Designing a nanobody against a Mesorhizobium amino acid racemase

The starting design was a nanobody (VHH) set against a mostly helical face of an amino acid racemase from an unclassified Mesorhizobium. All structures and binding effects described here were computed, and none was measured.

Target sequence, possibly a single domain: MEAARGLEAAGAHGLVICTNTMHKLADDVQAAVSIPLIHIADATAHAVVEAGVKRPALLATRFTMEQDFYKGRLADKYGLQPVVPNQAGRDMVHRVIYDELCQGVVEDRSKAAYIAEVGRMRRDEKVDSVIMGCTEITMLIGQGDFDIPVFDTTRIHAEAAIEFALS

Starting nanobody: QVQLQESGGGLVQAGGSLRLSCAASGSISSDYFPGWYRQAPGKQREFVAISYDGYPYYAGSVKGRFTISRDNAKNTVYLQMNSLEPEDTAVYYCNVFDASSDYWGQGTQVTVSA

In silico complex, binder last:
């Protein structure tokens, strides 16, 4: 609550919910501020639907990939079929975020591993797009690495906030 | 602790073939991402190939010419390099990477003469 009021006091025009805990508190947060909450999962879902794809690979922290708040919202509200890596892939994705990307380290072998896991998901799970569900992942991969749509949640979130502010 | 030893490098004429081997000693996780990387003089190390769950992925410059494979019984990763070009000249490094560990070999020189 205090963080949301602090952002409003500093002139923020919208707020983002990006964690399961913040999602559970969404009504309380909205009640504490006069600015609308922008749920990042909703902004991302709109981009996925607009691109005409349905089965995005979700690459994020272990918490986000394994908890149902993000995947469930995409599925239940938007009819999407988000897919996470298998266990070895989730462990690798998570390690790279925390042990490398959060430390400002970008390794070519980690990039290769991310691309390989998406390749497996394309073959075995029929994913048709990629969600980069953690800001740090954009340091490692981008649209240029894939011939399927890549959704940068950091950029999508910023664009949604800007569009809201201009309306 | 894992040690990686590359072998099979050498001098070859353009159009030729080499097979690199990377033998691992010690204990490694069954969930690892073996791969090959190379570094030409004065250049940054670049990705060549990686294998994950039996699926190979290649750099665009080597796709169709190089094949990564592994023999789990021998703890060995291979890189079959066909149709070699002078631009393939580099030190080739084996890497084994997983959720907790990152191991590199010492490198093996591949030199492709025109």

Numbering runs sequentially along each chain, without an antibody scheme. The binder's CDR1 lay against target Ala88 and Met92, CDR2 along the helix from Ala113 to Arg123, and CDR3 between Arg95 and Arg109. From the framework, binder Arg45 formed salt bridges with target Glu107 and Asp108. Each step changed the current lead, meaning the best design up to that point.

Step 1. Tyr57Pro replaced a CDR2 tyrosine that rested on target Ile115. The variant scored far below the starting design. No reliable binding pose emerged, perhaps because proline both removed the aromatic ring and constrained the backbone.

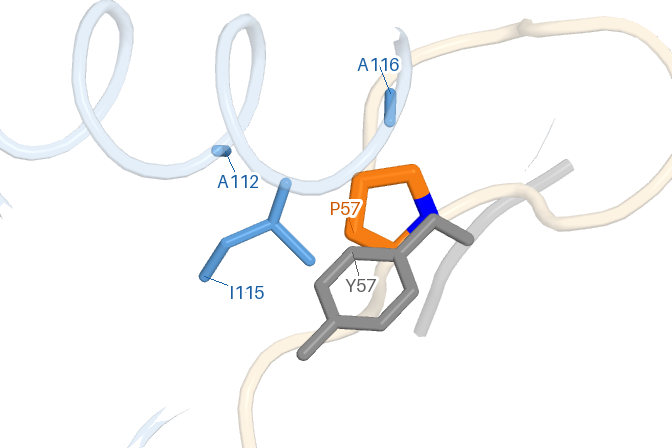
Tyr57Pro near Ala112, Ile115 and Ala116, with the old side chain gray, the new one orange and target residues blue. Throughout, dashed lines are the polar contacts of just the one model drawn; the text counts only contacts that most of the models share.

Step 2. Tyr57Phe removed only the hydroxyl from the same ring on target Ile115. This was a much poorer predicted binder than the starting design, and it could not be placed with confidence. The hydroxyl may matter, although the ring's contact with Ile115 does not explain why.

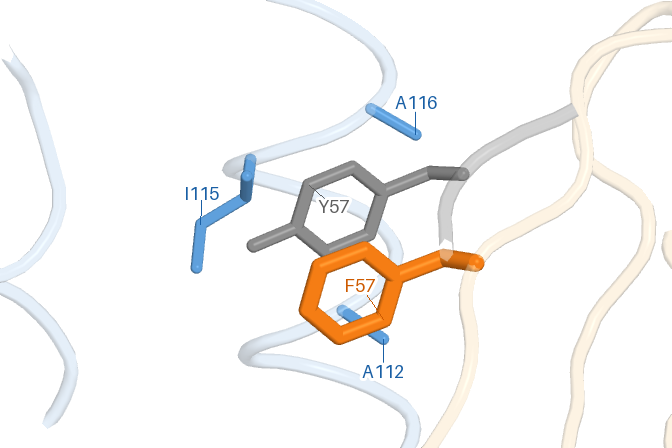
Tyr57Phe beside target Ala112, Ile115 and Ala116.

Step 3. Phe33Pro changed a CDR1 ring that lay against target Met92. The design scored far below the current lead. Its pose was uncertain, plausibly because proline could not cover the methionine or distorted the loop.

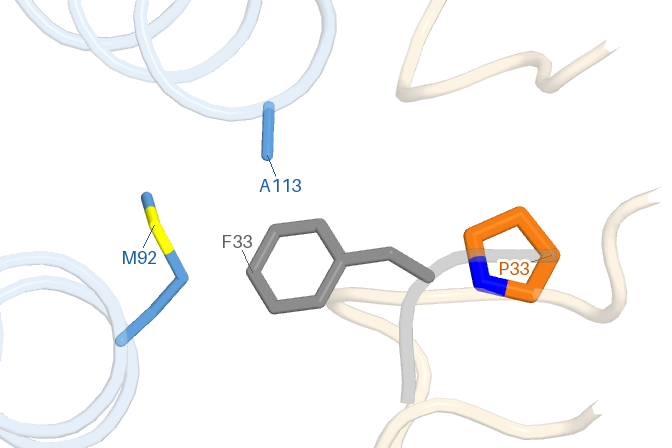
Phe33Pro with target Met92 and Ala113.

Step 4. Phe97Arg + Ser101Thr altered CDR3, where Phe97 nestled among target Met92, Arg95, Val96, Arg109 and Ala113, and Ser101 made a backbone hydrogen bond to Arg95. The pair gave a much poorer predicted binder, without a dependable pose. A positive charge between target arginines was a likely difficulty, but this step could not separate the changes.

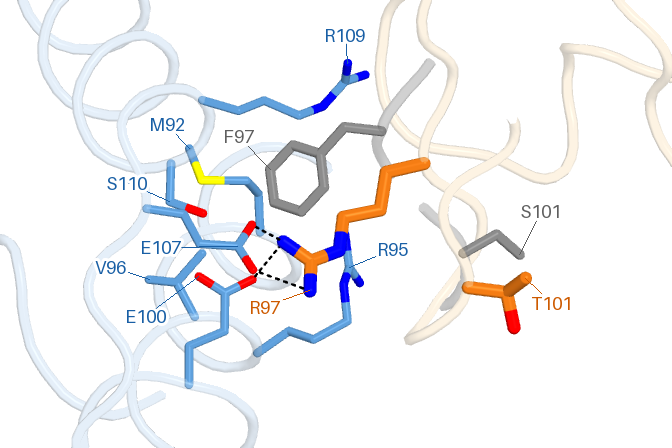
Phe97Arg + Ser101Thr among target residues including Met92, Arg95, Val96 and Arg109.

Step 5. Asp53Gln changed a CDR2 residue that only grazed target Asn86 and Arg120. It scored far above the current lead and took its place. Gln53 hydrogen-bonded to target Asn86 and Glu117 and leaned on Arg120, while binder Asn95 gained contact with target Arg109. The longer, neutral amide probably reached partners that aspartate could not, and avoided repelling Glu117.

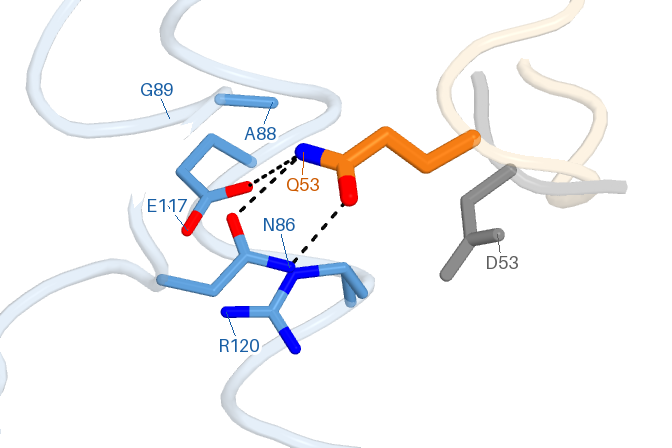
Asp53Gln near target Asn86, Glu117 and Arg120.

Step 6. Ser30Asp + Asp98Ser combined a CDR1 position with no persistent target contact and a CDR3 position with a backbone hydrogen bond to target Arg95. The result was a better predicted binder, and both changes were carried forward. Asp30 stayed clear of the target, Ser98 kept the bond, and binder Asn95 left target Arg109. These contacts did not explain the gain, and neither change could be credited alone.

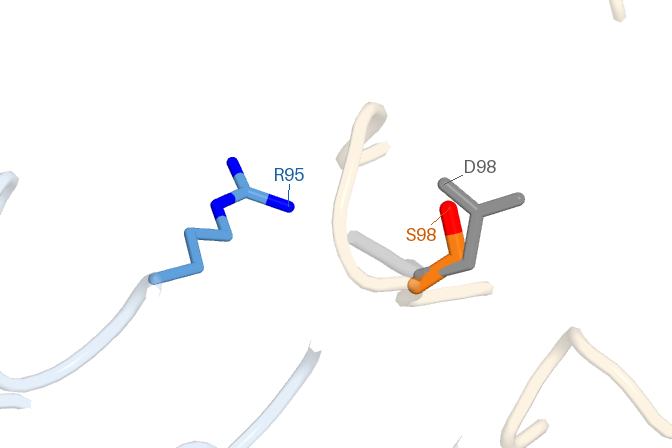
Asp98Ser beside target Arg95.

Step 7. In Gly54Arg + Asp102Tyr, the CDR2 glycine had made a backbone hydrogen bond to target Arg123, and the CDR3 aspartate a salt bridge with Arg109. The variant scored far below the current lead. Arg54 paired with target Asp124, while Tyr102 hydrogen-bonded to Glu100 and lay against it and Arg109. Elsewhere, binder Arg45 lost target Glu107, Gln53 lost Arg120, and Ser98 lost Arg95. The new contacts apparently did not repay the old ones, though either change could have been responsible.

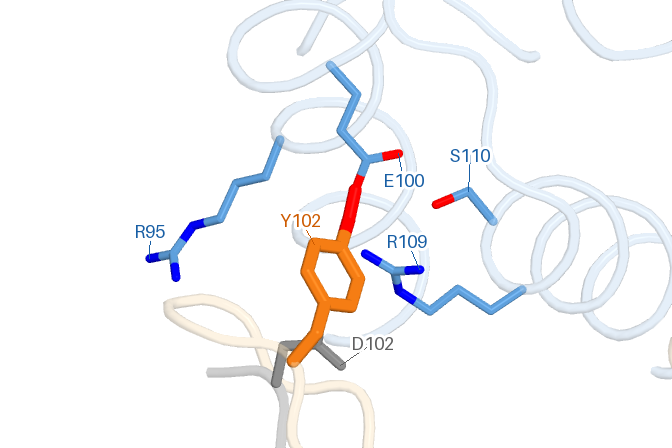
Asp102Tyr with target Arg95, Glu100, Arg109 and Ser110.

Step 8. Gln53Ile + Ser100Ile replaced the glutamine touching target Asn86 and Arg120, and a CDR3 serine that brushed Arg95. Predicted binding was much poorer than the current lead's, and no convincing pose was found. Isoleucine's side chain cannot hydrogen-bond to Asn86, a plausible cost, but added bulk at position 100 may also have contributed.

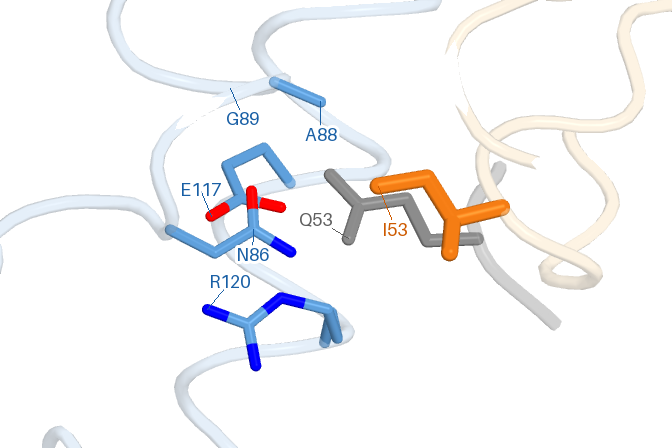
Gln53Ile near target Asn86, Glu117 and Arg120.

Step 9. Tyr32Asp changed a CDR1 residue with no lasting target contact. This design scored above the current lead and replaced it. Asp32 also stayed off the target, but binder Asp31 regained Ala88 and Phe33 gained Ala113 and Glu117. Meanwhile binder Tyr52 left target Met92 and Ala116, and Tyr55 left Arg123. The benefit was probably indirect, through a reseating of the loops.

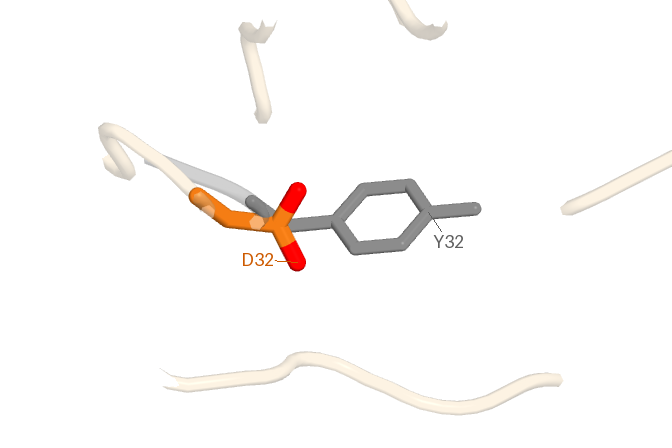
Tyr32Asp, with no target residue close enough to be drawn.

Step 10. Phe33Leu + Asp102Asn changed the ring now spanning target Met92, Ala113 and Glu117, and the aspartate paired with Arg109. Together they made a much poorer predicted binder. Leu33 reached only Ala113, and Asn102 offered Arg109 a hydrogen bond in place of the salt bridge. Binder Arg45 also lost target Asp108, and Tyr52 lost Asn86 and Arg120, despite new contacts from Tyr55 and Phe97. Reduced packing, lost charge pairing or both could account for the decline.

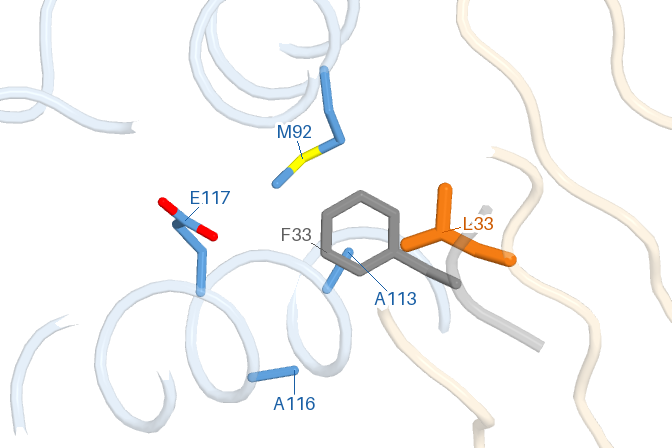
Phe33Leu with target Met92, Ala113, Ala116 and Glu117.

Step 11. Tyr55Ser shortened a CDR2 residue lying over target Ala116, Gly119 and Arg120. It scored about level with the current lead, which was kept. Ser55 touched Arg120 and hydrogen-bonded to its backbone, and binder Tyr52 gained packing against target Asn86. These contacts may have compensated for the missing ring.

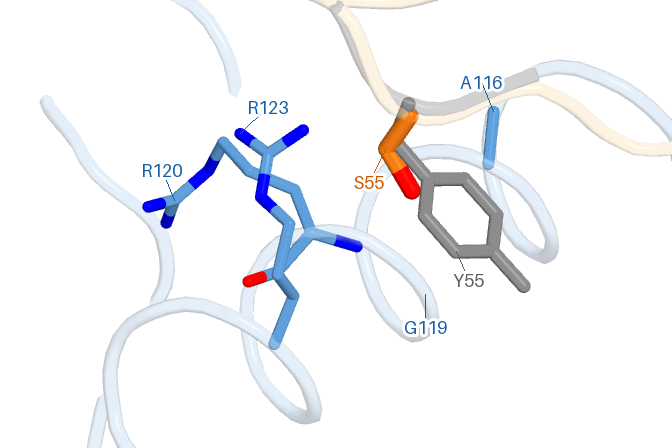
Tyr55Ser beside target Ala116, Gly119, Arg120 and Arg123.

Step 12. Phe33Tyr + Ser98Arg added a hydroxyl to the ring on target Met92, Ala113 and Glu117, and replaced the serine bonded through its backbone to Arg95. The combination scored far below the current lead. Tyr33 kept Met92 and Ala113 but not Glu117, and Arg98 made no stable contact. Binder Ser101 lost target Arg95 and Gln53 lost Asn86, although Tyr52 and Asp102 gained contacts. Repulsion between Arg98 and target Arg95 may have displaced CDR3, but the hydroxyl could not be ruled out.

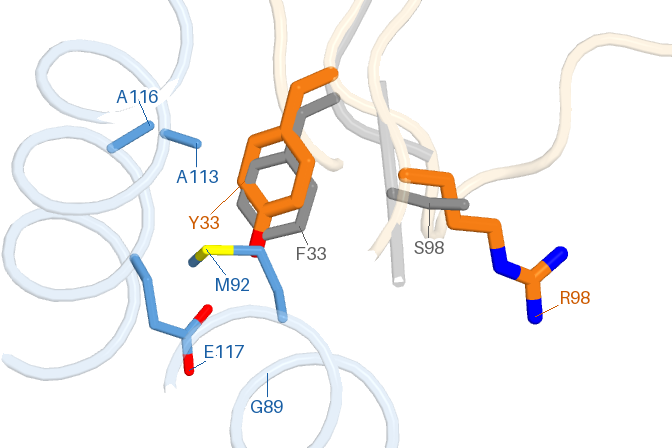
Phe33Tyr + Ser98Arg near target Met92, Ala113 and Glu117.

Step 13. Phe97Arg, this time alone, replaced the ring packed against target Met92, Val96, Arg109 and Ala113. It was a much poorer predicted binder than the current lead. Arg97 formed a salt bridge with target Glu100 and a hydrogen bond to Ser110, but sat near the like charges of Arg95 and Arg109. It abandoned Met92, Val96 and Ala113, and binder Phe33, Tyr37 and Arg45 also lost contacts. Lost hydrophobic packing and repulsion probably outweighed the new bonds, and may explain step 4 too.

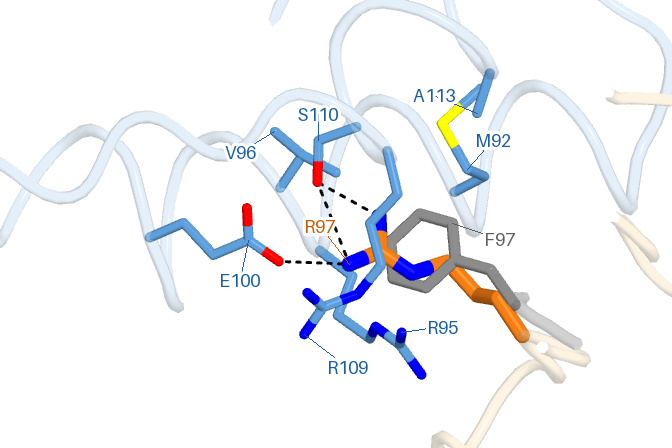
Phe97Arg among target Met92, Arg95, Val96, Glu100, Arg109, Ser110 and Ala113.

Step 14. Ser101Asp changed a CDR3 residue with a backbone hydrogen bond to target Arg95. The variant scored about the same as the current lead and was not carried forward. Asp101 kept that bond without forming a salt bridge, suggesting that the side chain contributed little.

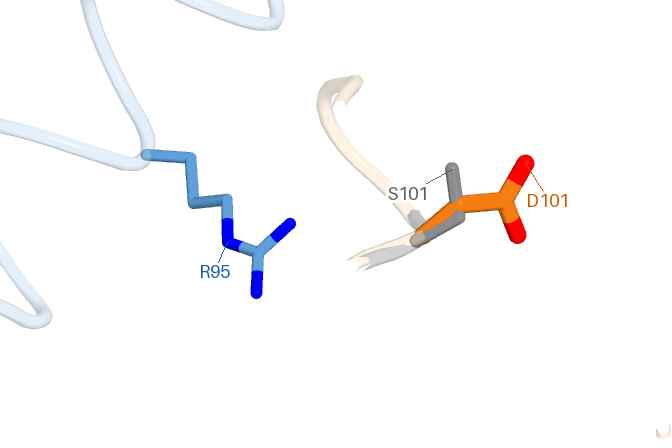
Ser101Asp next to target Arg95.

Step 15. Tyr55Lys returned to the ring over target Ala116, Gly119 and Arg120. It was a poorer predicted binder, so the current lead stood. Lys55 touched only Arg123. Binder Phe33 and Tyr52 gained target Ala116, but Ile50 lost Ala113, and Tyr52 traded its hydrogen bond with Asn86 for one with Glu117. Since serine had been tolerated, the likely problem was a positive side chain near target arginines, with no backbone bond to offset the lost ring.

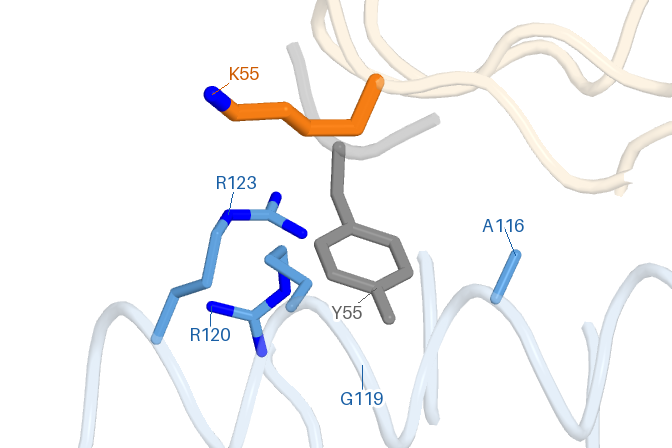
Tyr55Lys beside target Ala116, Gly119, Arg120 and Arg123.

The best design overall came from step 9 and carried Ser30Asp + Tyr32Asp + Asp53Gln + Asp98Ser. It was a much better predicted binder than the starting design, with a confidently modelled interface.

Final nanobody: QVQLQESGGGLVQAGGSLRLSCAASGSISDDDFPGWYRQAPGKQREFVAISYQGYPYYAGSVKGRFTISRDNAKNTVYLQMNSLEPEDTAVYYCNVFSASSDYWGQGTQVTVSA

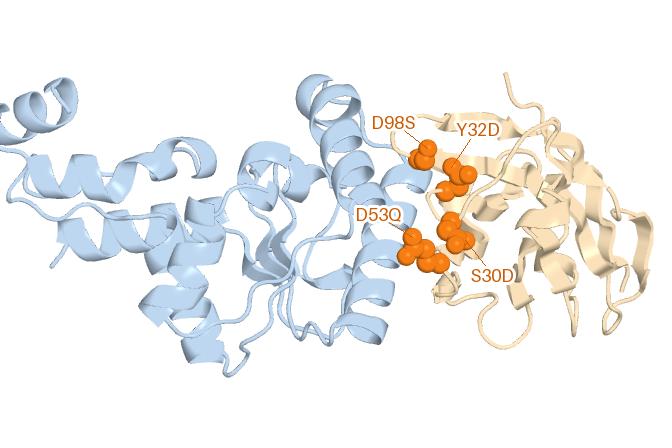
The final complex, with the target pale blue, the binder pale orange and side chains that differ from the start as orange spheres.

Against this target, the predictions favor an aromatic core: binder Phe97 on target Met92, Val96 and Ala113, Phe33 on Met92, Ala113 and Glu117, and Tyr57, hydroxyl included, on Ile115. Around it, they favor a neutral hydrogen-bonding glutamine at binder position 53, reaching target Asn86, and aspartate at 32, which appeared to act indirectly. The best model also kept binder Arg45 paired with target Glu107 and Asp108, Asp102 with Arg109, and backbone bonds from Gly54 to Arg123 and from CDR3 to Arg95, though these were not tested in isolation. Position 55 accepted tyrosine or serine, and 101 serine or aspartate.

The predictions disfavor proline at binder positions 33 and 57, and positive side chains near the target's arginines. That last warning rests on single changes at 55 and 97, and less firmly on paired changes at 54 and 98.